# Nanobody substitutions against a Patescibacteria CYTH domain protein

The target is a CYTH domain-containing protein from the Patescibacteria group.

Target sequence: MQNEIEVRFLEINKDELLEKLKVLGADDHGEVMLEEVIIYDPELTWLKEKRFIRLRKSGENITCTYKEHRAQAVDGAHEIEFNVTDLDKACDLFEKIGLPPFRRQQKKRHTLTLGDTTIDIDTWPNIPTYVELEGPSEETLRTVAKNLGFDWGKEAVFDDAKMVIEGRYGIPVGTLRWFTFDRIE

Starting nanobody, numbered sequentially: EVQLVESGGGLVQPGGSLRLSCAASGFTFDRYLTAWFRQAPGKEREGVSGISSITGATYYADSVKGRFTISSDNAKNTVYLQMNSLRPEDTAVYYCARDVFDDDDSDSEFGEYYWGKGTLVTVSS

Co-folded model of the target and the binder:
């Protein structure tokens, strides 16, 4: 069983980073647009209960994820995940059973791999492009970061995406209905 | 008990200005987002502006850019929204909200937002 850790480096130059990764021999898997729909109950009680449904489309693959944090659960989180074939029909079903879409959001993700490290170059609306390194150990990630020209001590960020968007850039994404490249509200 | 209290709303003519205040009390965390939202009659609530306590970074909805300015006075635990060049479509109840960042909530898609009761802004001739 592999433990994975992750680190982010903010405000990167994507073209320069891609060139460094090419020189290091990374496998380039390309860029995709991730389309997501976040769903809560109409009264938004799920926010307090730390529950949500997410539909995520990446290319032809559409996943439905239900997640909840239960205070009495041994692992603290319960997750149900499965594939669906049609994003709009899934949203229609949820709305018909009383769970209307709450937020639509988009992210561009360019993925590369270098050894056992995954490099995700992410661009959210109104957020400078950042890179996420994910791998088996801090030692591995520090080496990759150094080879990419990052100063770990000064530049490494361990916040998750929500903390980056809200805590670093002041965008109140948790309550926005639209967080897409053509619409933020 | 944590509390957010908005003030500074009122009636103003188109082209006028108002300054909203959001005074916070009872919060023990110093890492948070403070944001302004508004809700006009018959419409869904929409985001207006936000400011990070961590970096001071600000966000503005496209509909208010260049007209509204968010700022904070951390010593007074108060966030301000300066609203200039007001238009009739800015008429709404304005709410202050705060999302706090603690260590227990790192994997959540959402944190728990705290909300004020709102202050009414009416832009009418």
């Amino acid at each position: 069983m592999q433990n994975e850790i992750e680190v982010r480096f903010l405000e990167i130059n994507k073209d320069e980073l891609l060139e460094k990764l090419k020189v290091l021999g990374a496998d380039d898997h390309g860029e995709v647009m991730l389309e997501e729909v976040i769903i809560y109950d109409p009264e938004l009680t799920w926010l307090k209960e730390k529950r949500f449904i997410r539909l995520r489309k990446s290319g032809e693959n559409i996943t439905c994820t239900y997640k909840e944090h239960r205070a009495q659960a041994v692992d603290g989180a319960h997750e149900i995940e499965f594939n669906v074939t049609d994003l709009d029909k899934a949203c229609d079903l949820f709305e018909k059973i009383g769970l209307p879409p709450f937020r639509r959001q988009q992210k561009k993700r360019h993925t590369l791999t270098l050894g056992d490290t995954t490099i995700d170059i992410d661009t959210w609306p109104n957020i400078p492009t950042y890179v996420e390194l994910e791998g088996p150990s801090e030692e591995t990630l520090r080496t990759v970061a150094k080879n990419l020209g990052f100063d770990w001590g000064k530049e490494a960020v361990f916040d998750d995406a929500k903390m980056v968007i809200e805590g670093r850039y002041g965008i109140p994404v948790g309550t926005l209905r639209w967080f897409t490249f053509d619409r933020i509200e | 008990e944590v509390q957010l209290v908005e003030s500074g709303g009122g009636l103003v003519q188109p082209g006028g200005s108002l300054r909203l205040s959001c005074a916070a009390s009872g919060f023990t965390f110093d890492r948070y987002l403070t944001a302004w939202f508004r809700q006009a009659p018959g419409k869904e609530r929409e985001g207006v502006s936000g400011i990070s306590s961590i970096t001071g970074a600000t966000y503005y909805a496209d509909s208010v850019k260049g007209r509204f300015t968010i700022s904070s006075d951390n010593a007074k635990n108060t966030v301000y929204l300066q609203m200039n060049s007001l238009r009739p479509e800015d008429t709404a109840v304005y709410y202050c909200a705060r999302d706090v960042f603690d260590d227990d909530d790192s994997d959540s898609e959402f944190g728990e937002y705290y909300w004020g009761k709102g202050t009414l802004v009416t832009v009418s001739s």

All structures and outcomes below are computed predictions of the binding interface, not measurements.

## 1. L33→V + D99→R

The pair L33→V + D99→R is predicted to be helpful and becomes the parent sequence. In CDR3, D99 forms a salt bridge with target K162 but lies near the like-charged E166, whereas R99 pairs with E166. In CDR1, the smaller V33 keeps target E166 and G170 and lets go of P172. Relief of charge repulsion is a plausible cause, but the pose shifts and neither substitution is tested alone.

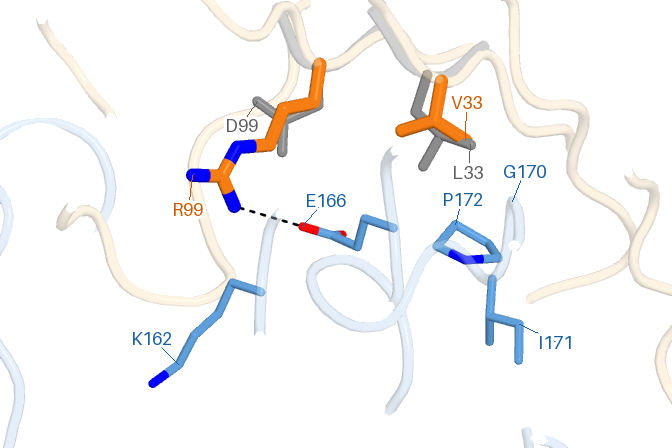
L33→V + D99→R near target K162, E166, G170 and P172, with old side chains gray, new ones orange and target residues blue. Here and below, any dashes link polar atoms that lie close in one sampled model; the text follows the consensus of the predictions, so the two can differ.

## 2. G111→L

With G111→L, predicted affinity rises. Glycine at this CDR3 position only grazes the target, while leucine rests against target K162, V173 and G174, probably filling vacant space with nonpolar surface. The neighboring binder F110 trades target R103 and K162 for K50 and R51. L111 is carried forward.

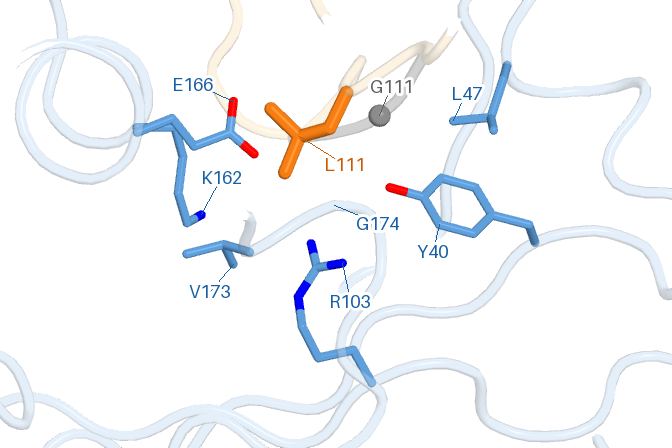
G111→L among target R103, K162, V173 and G174.

## 3. F101→L

F101→L scores above the parent sequence and is retained. Leucine preserves the CDR3 contacts with target M163 and E166 but gives up G167, and binder V33 now reaches target P172. A smaller hydrophobic side chain may fit this helical surface more comfortably than a ring.

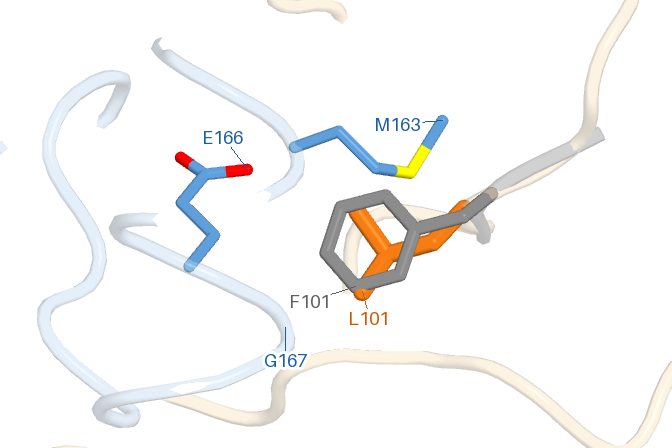
F101→L beside target M163, E166 and G167.

## 4. A57→R

A57→R ranks lower and is discarded. In CDR2, arginine maintains alanine's contact with target Y169 and adds a salt bridge to target E11. These contacts do not explain the decline, which shows that an extra charge pair need not improve a design.

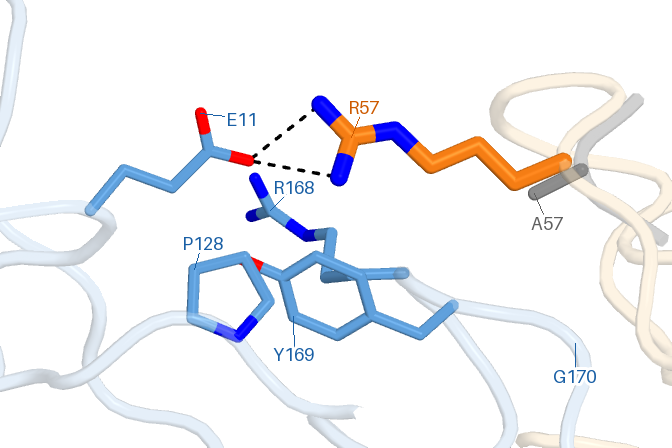
A57→R near target E11, R168 and Y169.

## 5. S108→W + E109→D + Y113→T

Predicted affinity falls sharply with S108→W + E109→D + Y113→T, and the set is rejected. The nanobody adopts a different pose. W108 extends well beyond serine's contact with target K162, reaching Q105, W124 and their neighbors. However, D109 keeps glutamate's salt bridge to target R103 without the one to K162, and T113 loses tyrosine's hydrogen bond to target E166 and its packing against P172, G174 and T175. These CDR3 losses may outweigh the added surface.

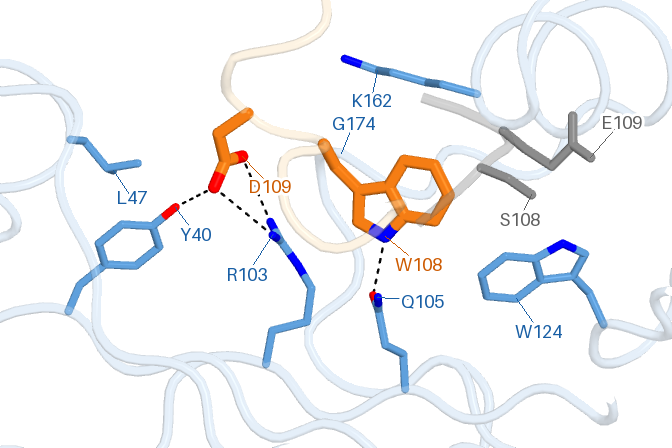
E109→D and S108→W near target Y40, R103, W124 and K162, with the old binder laid onto the new pose.

## 6. L101→G + S106→M

L101→G + S106→M scores far below the parent sequence and is dropped. No reliable complex is predicted. Glycine removes the side chain that covers target M163 and E166 and may loosen CDR3. S106 only brushes target D160, and methionine's share of the effect is unknown.

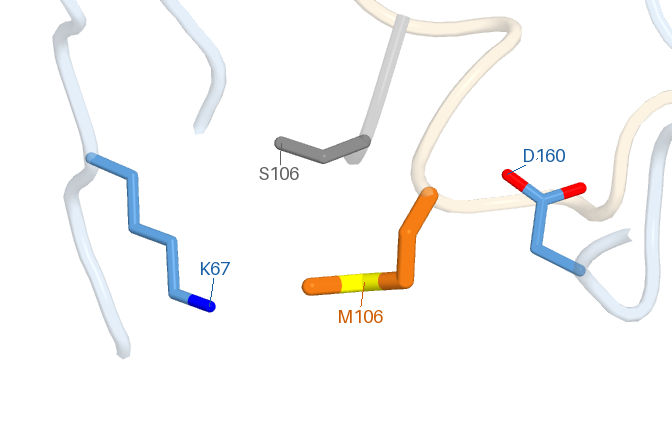
S106→M near target K67 and D160, with the variant laid onto the earlier design's pose.

## 7. G50→N + E109→Q

The combination G50→N + E109→Q is predicted to be very harmful and is not kept. Its placement on the target is uncertain. Glutamine lacks the charge that pairs binder E109 with target R103 and K162, while asparagine adds CDR2 bulk close to target G170 and P172. Either could be responsible.

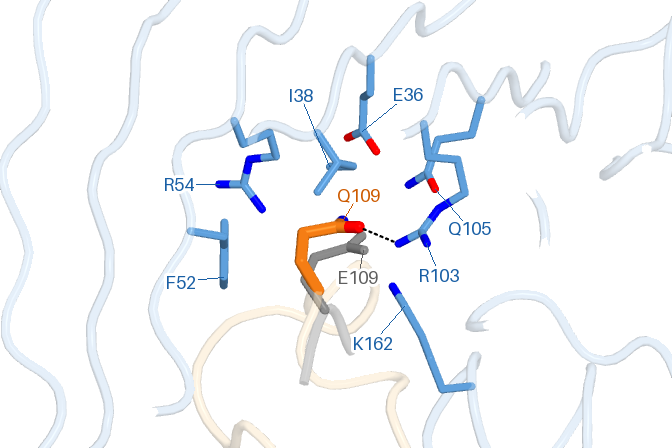
E109→Q among target E36, F52, R103 and K162.

## 8. L111→G

The reversion L111→G ranks much lower, so leucine stays. Glycine gives up the packing against target K162 and G174, and binder F110 loses target R51. Together with step 2, this suggests that L111 both fills space and supports the adjacent loop.

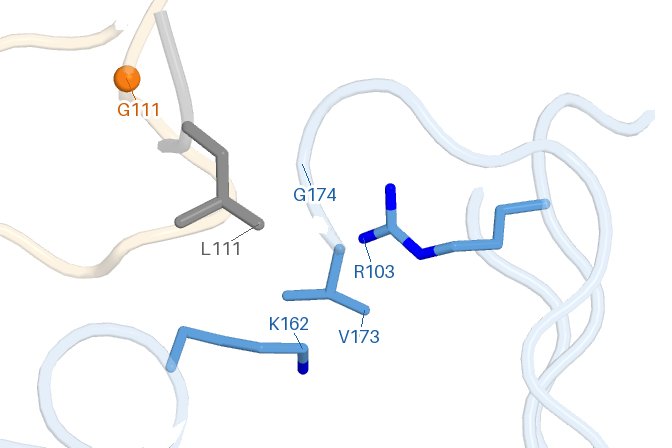
L111→G beside target K162, V173 and G174.

## 9. I54→Y + Y59→H + D107→G

For I54→Y + Y59→H + D107→G, predicted affinity drops steeply, and the parent sequence is unchanged. The variant has no dependable binding mode. Histidine offers a smaller, more polar ring to target I171, P172 and I184, tyrosine adds bulk beside target G167, and glycine cannot form the salt bridge from binder D107 to target K67. Their effects cannot be separated.

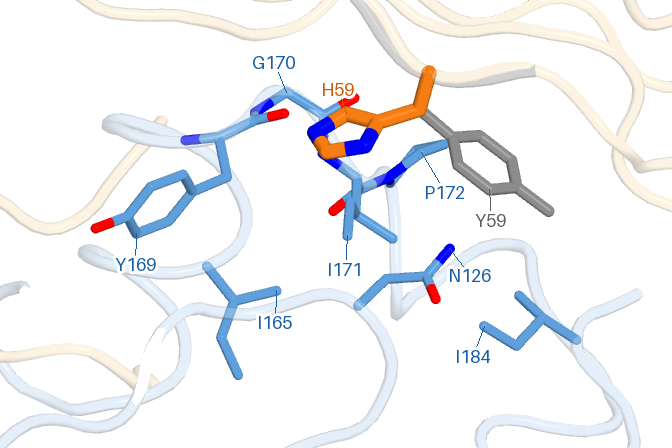
Y59→H near target I171, P172 and I184, with the variant laid onto the earlier design's pose.

## 10. I54→L + D102→T

I54→L + D102→T scores below the parent sequence and is set aside. CDR2 residue 54 still lies against target G167, and CDR3 residue 102 remains at the fringe of target M163. The contacts offer no explanation.

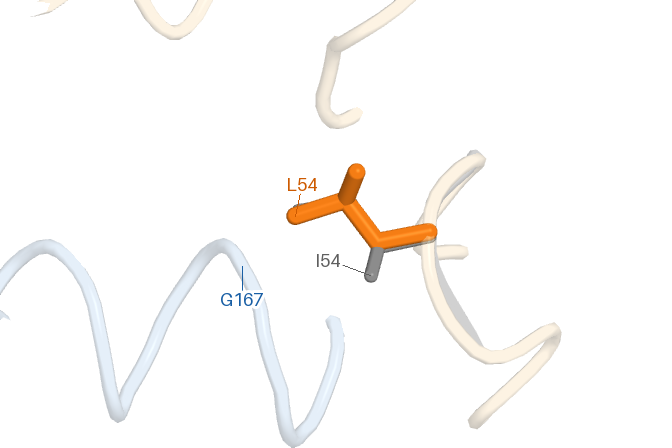
I54→L beside target G167.

## 11. E109→Y + L111→F

E109→Y + L111→F is predicted to be strongly harmful and is rejected. No trustworthy pose emerges. Tyrosine removes the negative charge facing target R103 and K162, and phenylalanine may be too bulky for leucine's site beside target G174.

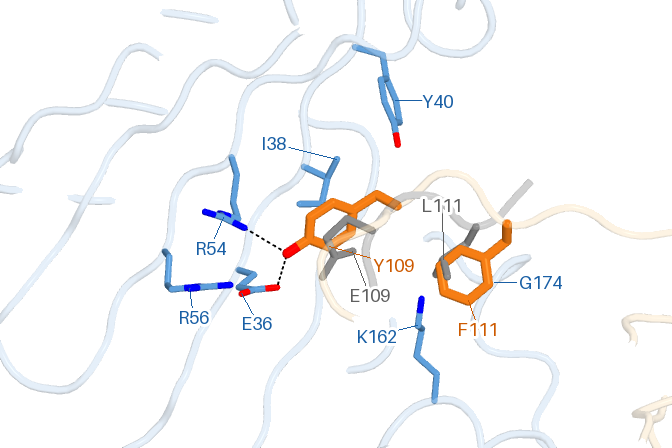
E109→Y + L111→F near target Y40, R54, K162 and G174.

## 12. S52→N + L111→D

With S52→N + L111→D, the design ranks far lower and is discarded. The complex cannot be modelled with confidence. Asparagine may disturb the hydrogen bond from CDR2 S52 to the backbone of target G167. Aspartate puts a charge where leucine provides nonpolar packing, which could be costly despite the nearby target K162.

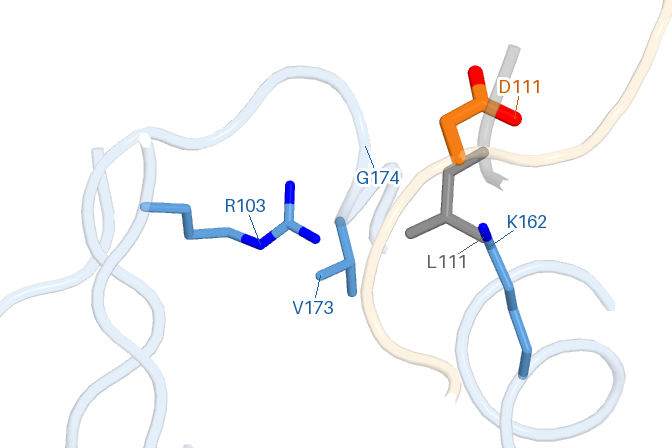
L111→D among target R103, K162, V173 and G174.

## 13. S108→W

On its own, S108→W scores far below the parent sequence and is not adopted. Serine touches target K162, whereas the tryptophan variant has no well-defined placement. CDR3 may be unable to accommodate the large ring in this sequence context.

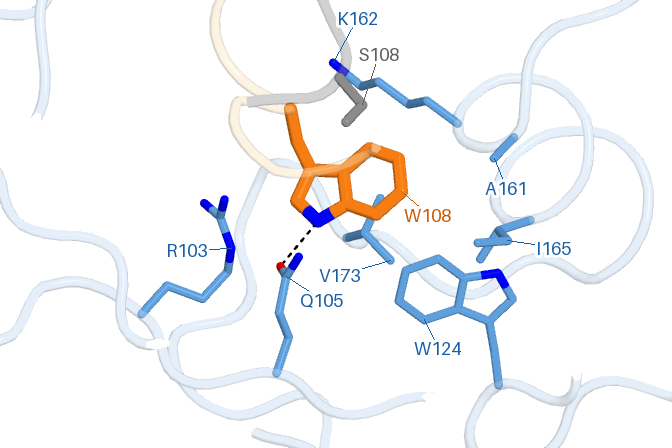
S108→W near target R103, Q105, W124 and K162.

## 14. Y59→F + S106→D + S108→W

Predicted affinity rises with Y59→F + S106→D + S108→W, which becomes the parent sequence. F59 retains tyrosine's hydrophobic partners, target I171, P172 and I184, and adds L176. The backbone of D106 hydrogen-bonds to target K162. W108 fits against target Q105, W124, A161, K162 and V173, with a backbone hydrogen bond to R103.

Binder framework residues E44 and R45 also engage target R177, while binder D107 and E109 lose their salt bridges to target K67 and R103, respectively. Given step 13, tryptophan appears to need one or both accompanying substitutions.

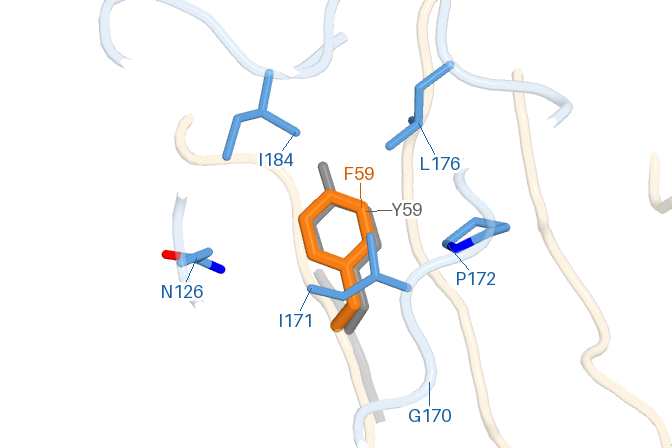
Y59→F against target I171, P172, L176 and I184.

## 15. F110→I

F110→I is predicted to be harmless but brings no clear gain, so phenylalanine remains. Isoleucine keeps target K50 and F52 and loses H69. Salt bridges from binder D107 to target K67 and from binder E109 to target R56 may compensate.

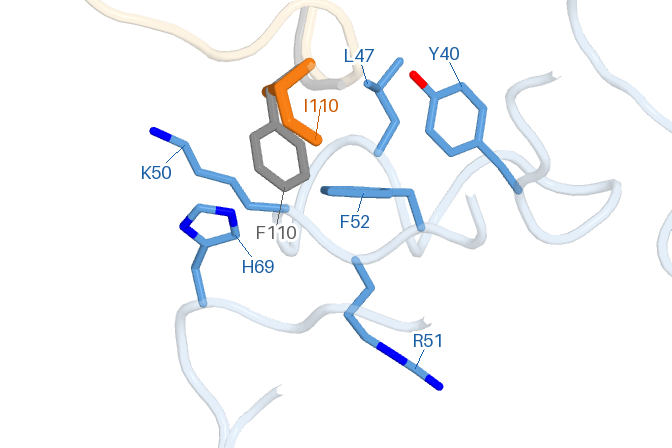
F110→I near target K50, F52 and H69.

## 16. I51→S

I51→S ranks about level with the parent sequence and is not carried forward. In CDR2, isoleucine has only a marginal contact with target G170, while serine forms a backbone-to-backbone hydrogen bond with it. The side chain itself seems to matter little to the interface.

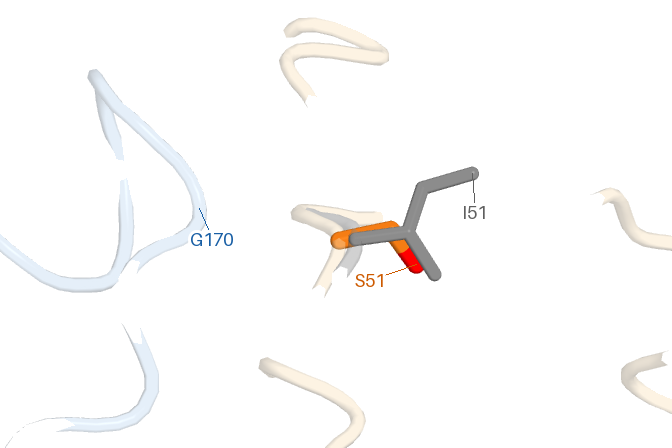
I51→S beside target G170.

## 17. L101→A

Under L101→A, predicted affinity falls markedly, and leucine is kept. Alanine makes no stable contact in place of leucine's with target M163 and E166, and binder R45 loses its hydrogen bonds to the backbone of target F102 and T175. New salt bridges elsewhere do not make up the difference. Alanine is probably too short to anchor this part of CDR3.

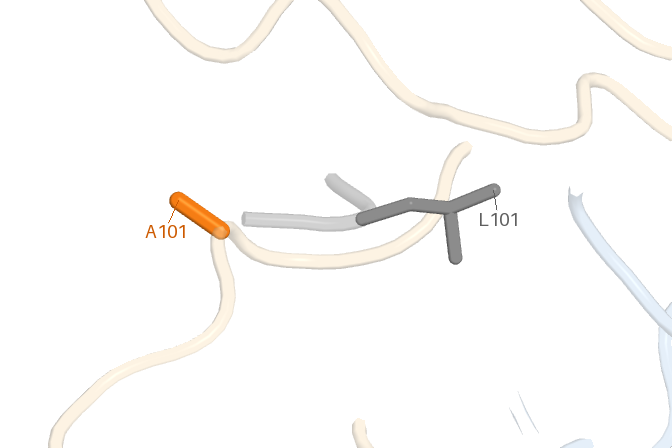
L101→A, with the old binder laid onto the new pose and no target residue close enough to be drawn.

## 18. V33→H + A57→V + F110→P

V33→H + A57→V + F110→P ranks far lower and is rejected. No credible binding arrangement is found. Histidine may crowd target E166, G170 and P172, and valine adds branching beside target Y169. Proline removes the ring contacting target K50, F52 and H69 and constrains the CDR3 backbone. The cause is unresolved.

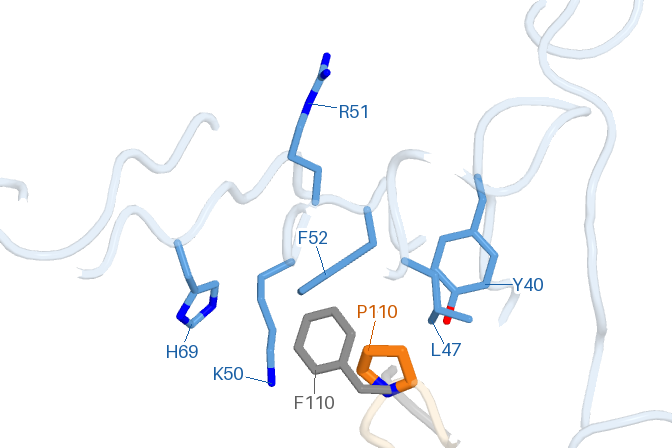
F110→P near target K50, F52 and H69, with the variant laid onto the earlier design's pose.

## Final design and target preferences

The best design comes from step 14 and carries L33→V + Y59→F + D99→R + F101→L + S106→D + S108→W + G111→L. It ranks far above the start, with a confidently predicted interface.

Final sequence: EVQLVESGGGLVQPGGSLRLSCAASGFTFDRYVTAWFRQAPGKEREGVSGISSITGATFYADSVKGRFTISSDNAKNTVYLQMNSLRPEDTAVYYCARRVLDDDDDDWEFLEYYWGKGTLVTVSS

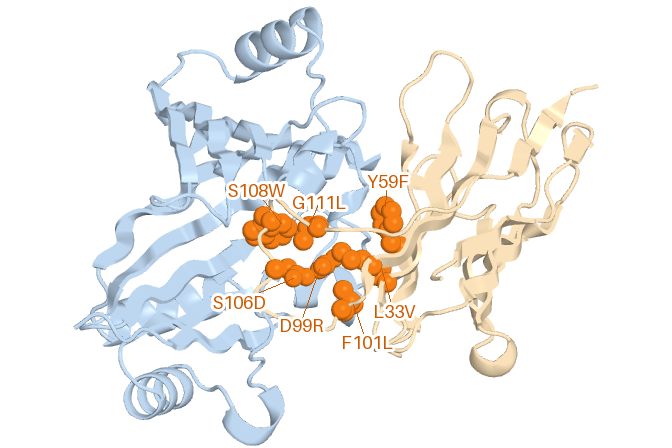
The final complex, with the target pale blue, the binder pale orange and side chains that differ from the start as orange spheres.

The predictions favor hydrophobic coverage of the target stretch from K162 to L176. The clearest evidence is for leucine at binder 101, against target M163 and E166, and at binder 111, against target K162 and G174. The favored design also places a compact valine at binder 33 and an aromatic ring at binder 59 around target P172. Tryptophan at binder 108 is favored only alongside F59 and D106, and binder 110 accepts either phenylalanine or isoleucine.

Among polar contacts, the predictions favor a positive residue at binder 99 facing target E166, with binder Y113 hydrogen-bonding to the same glutamate. Binder S52, T55 and R45 hold the target backbone, and binder E109 faces a basic patch. Every replacement of E109 fares badly, although none is tested alone.

The changes to avoid are very small residues at binder 101 or 111, arginine at 57, and tryptophan at 108 without its accompanying substitutions.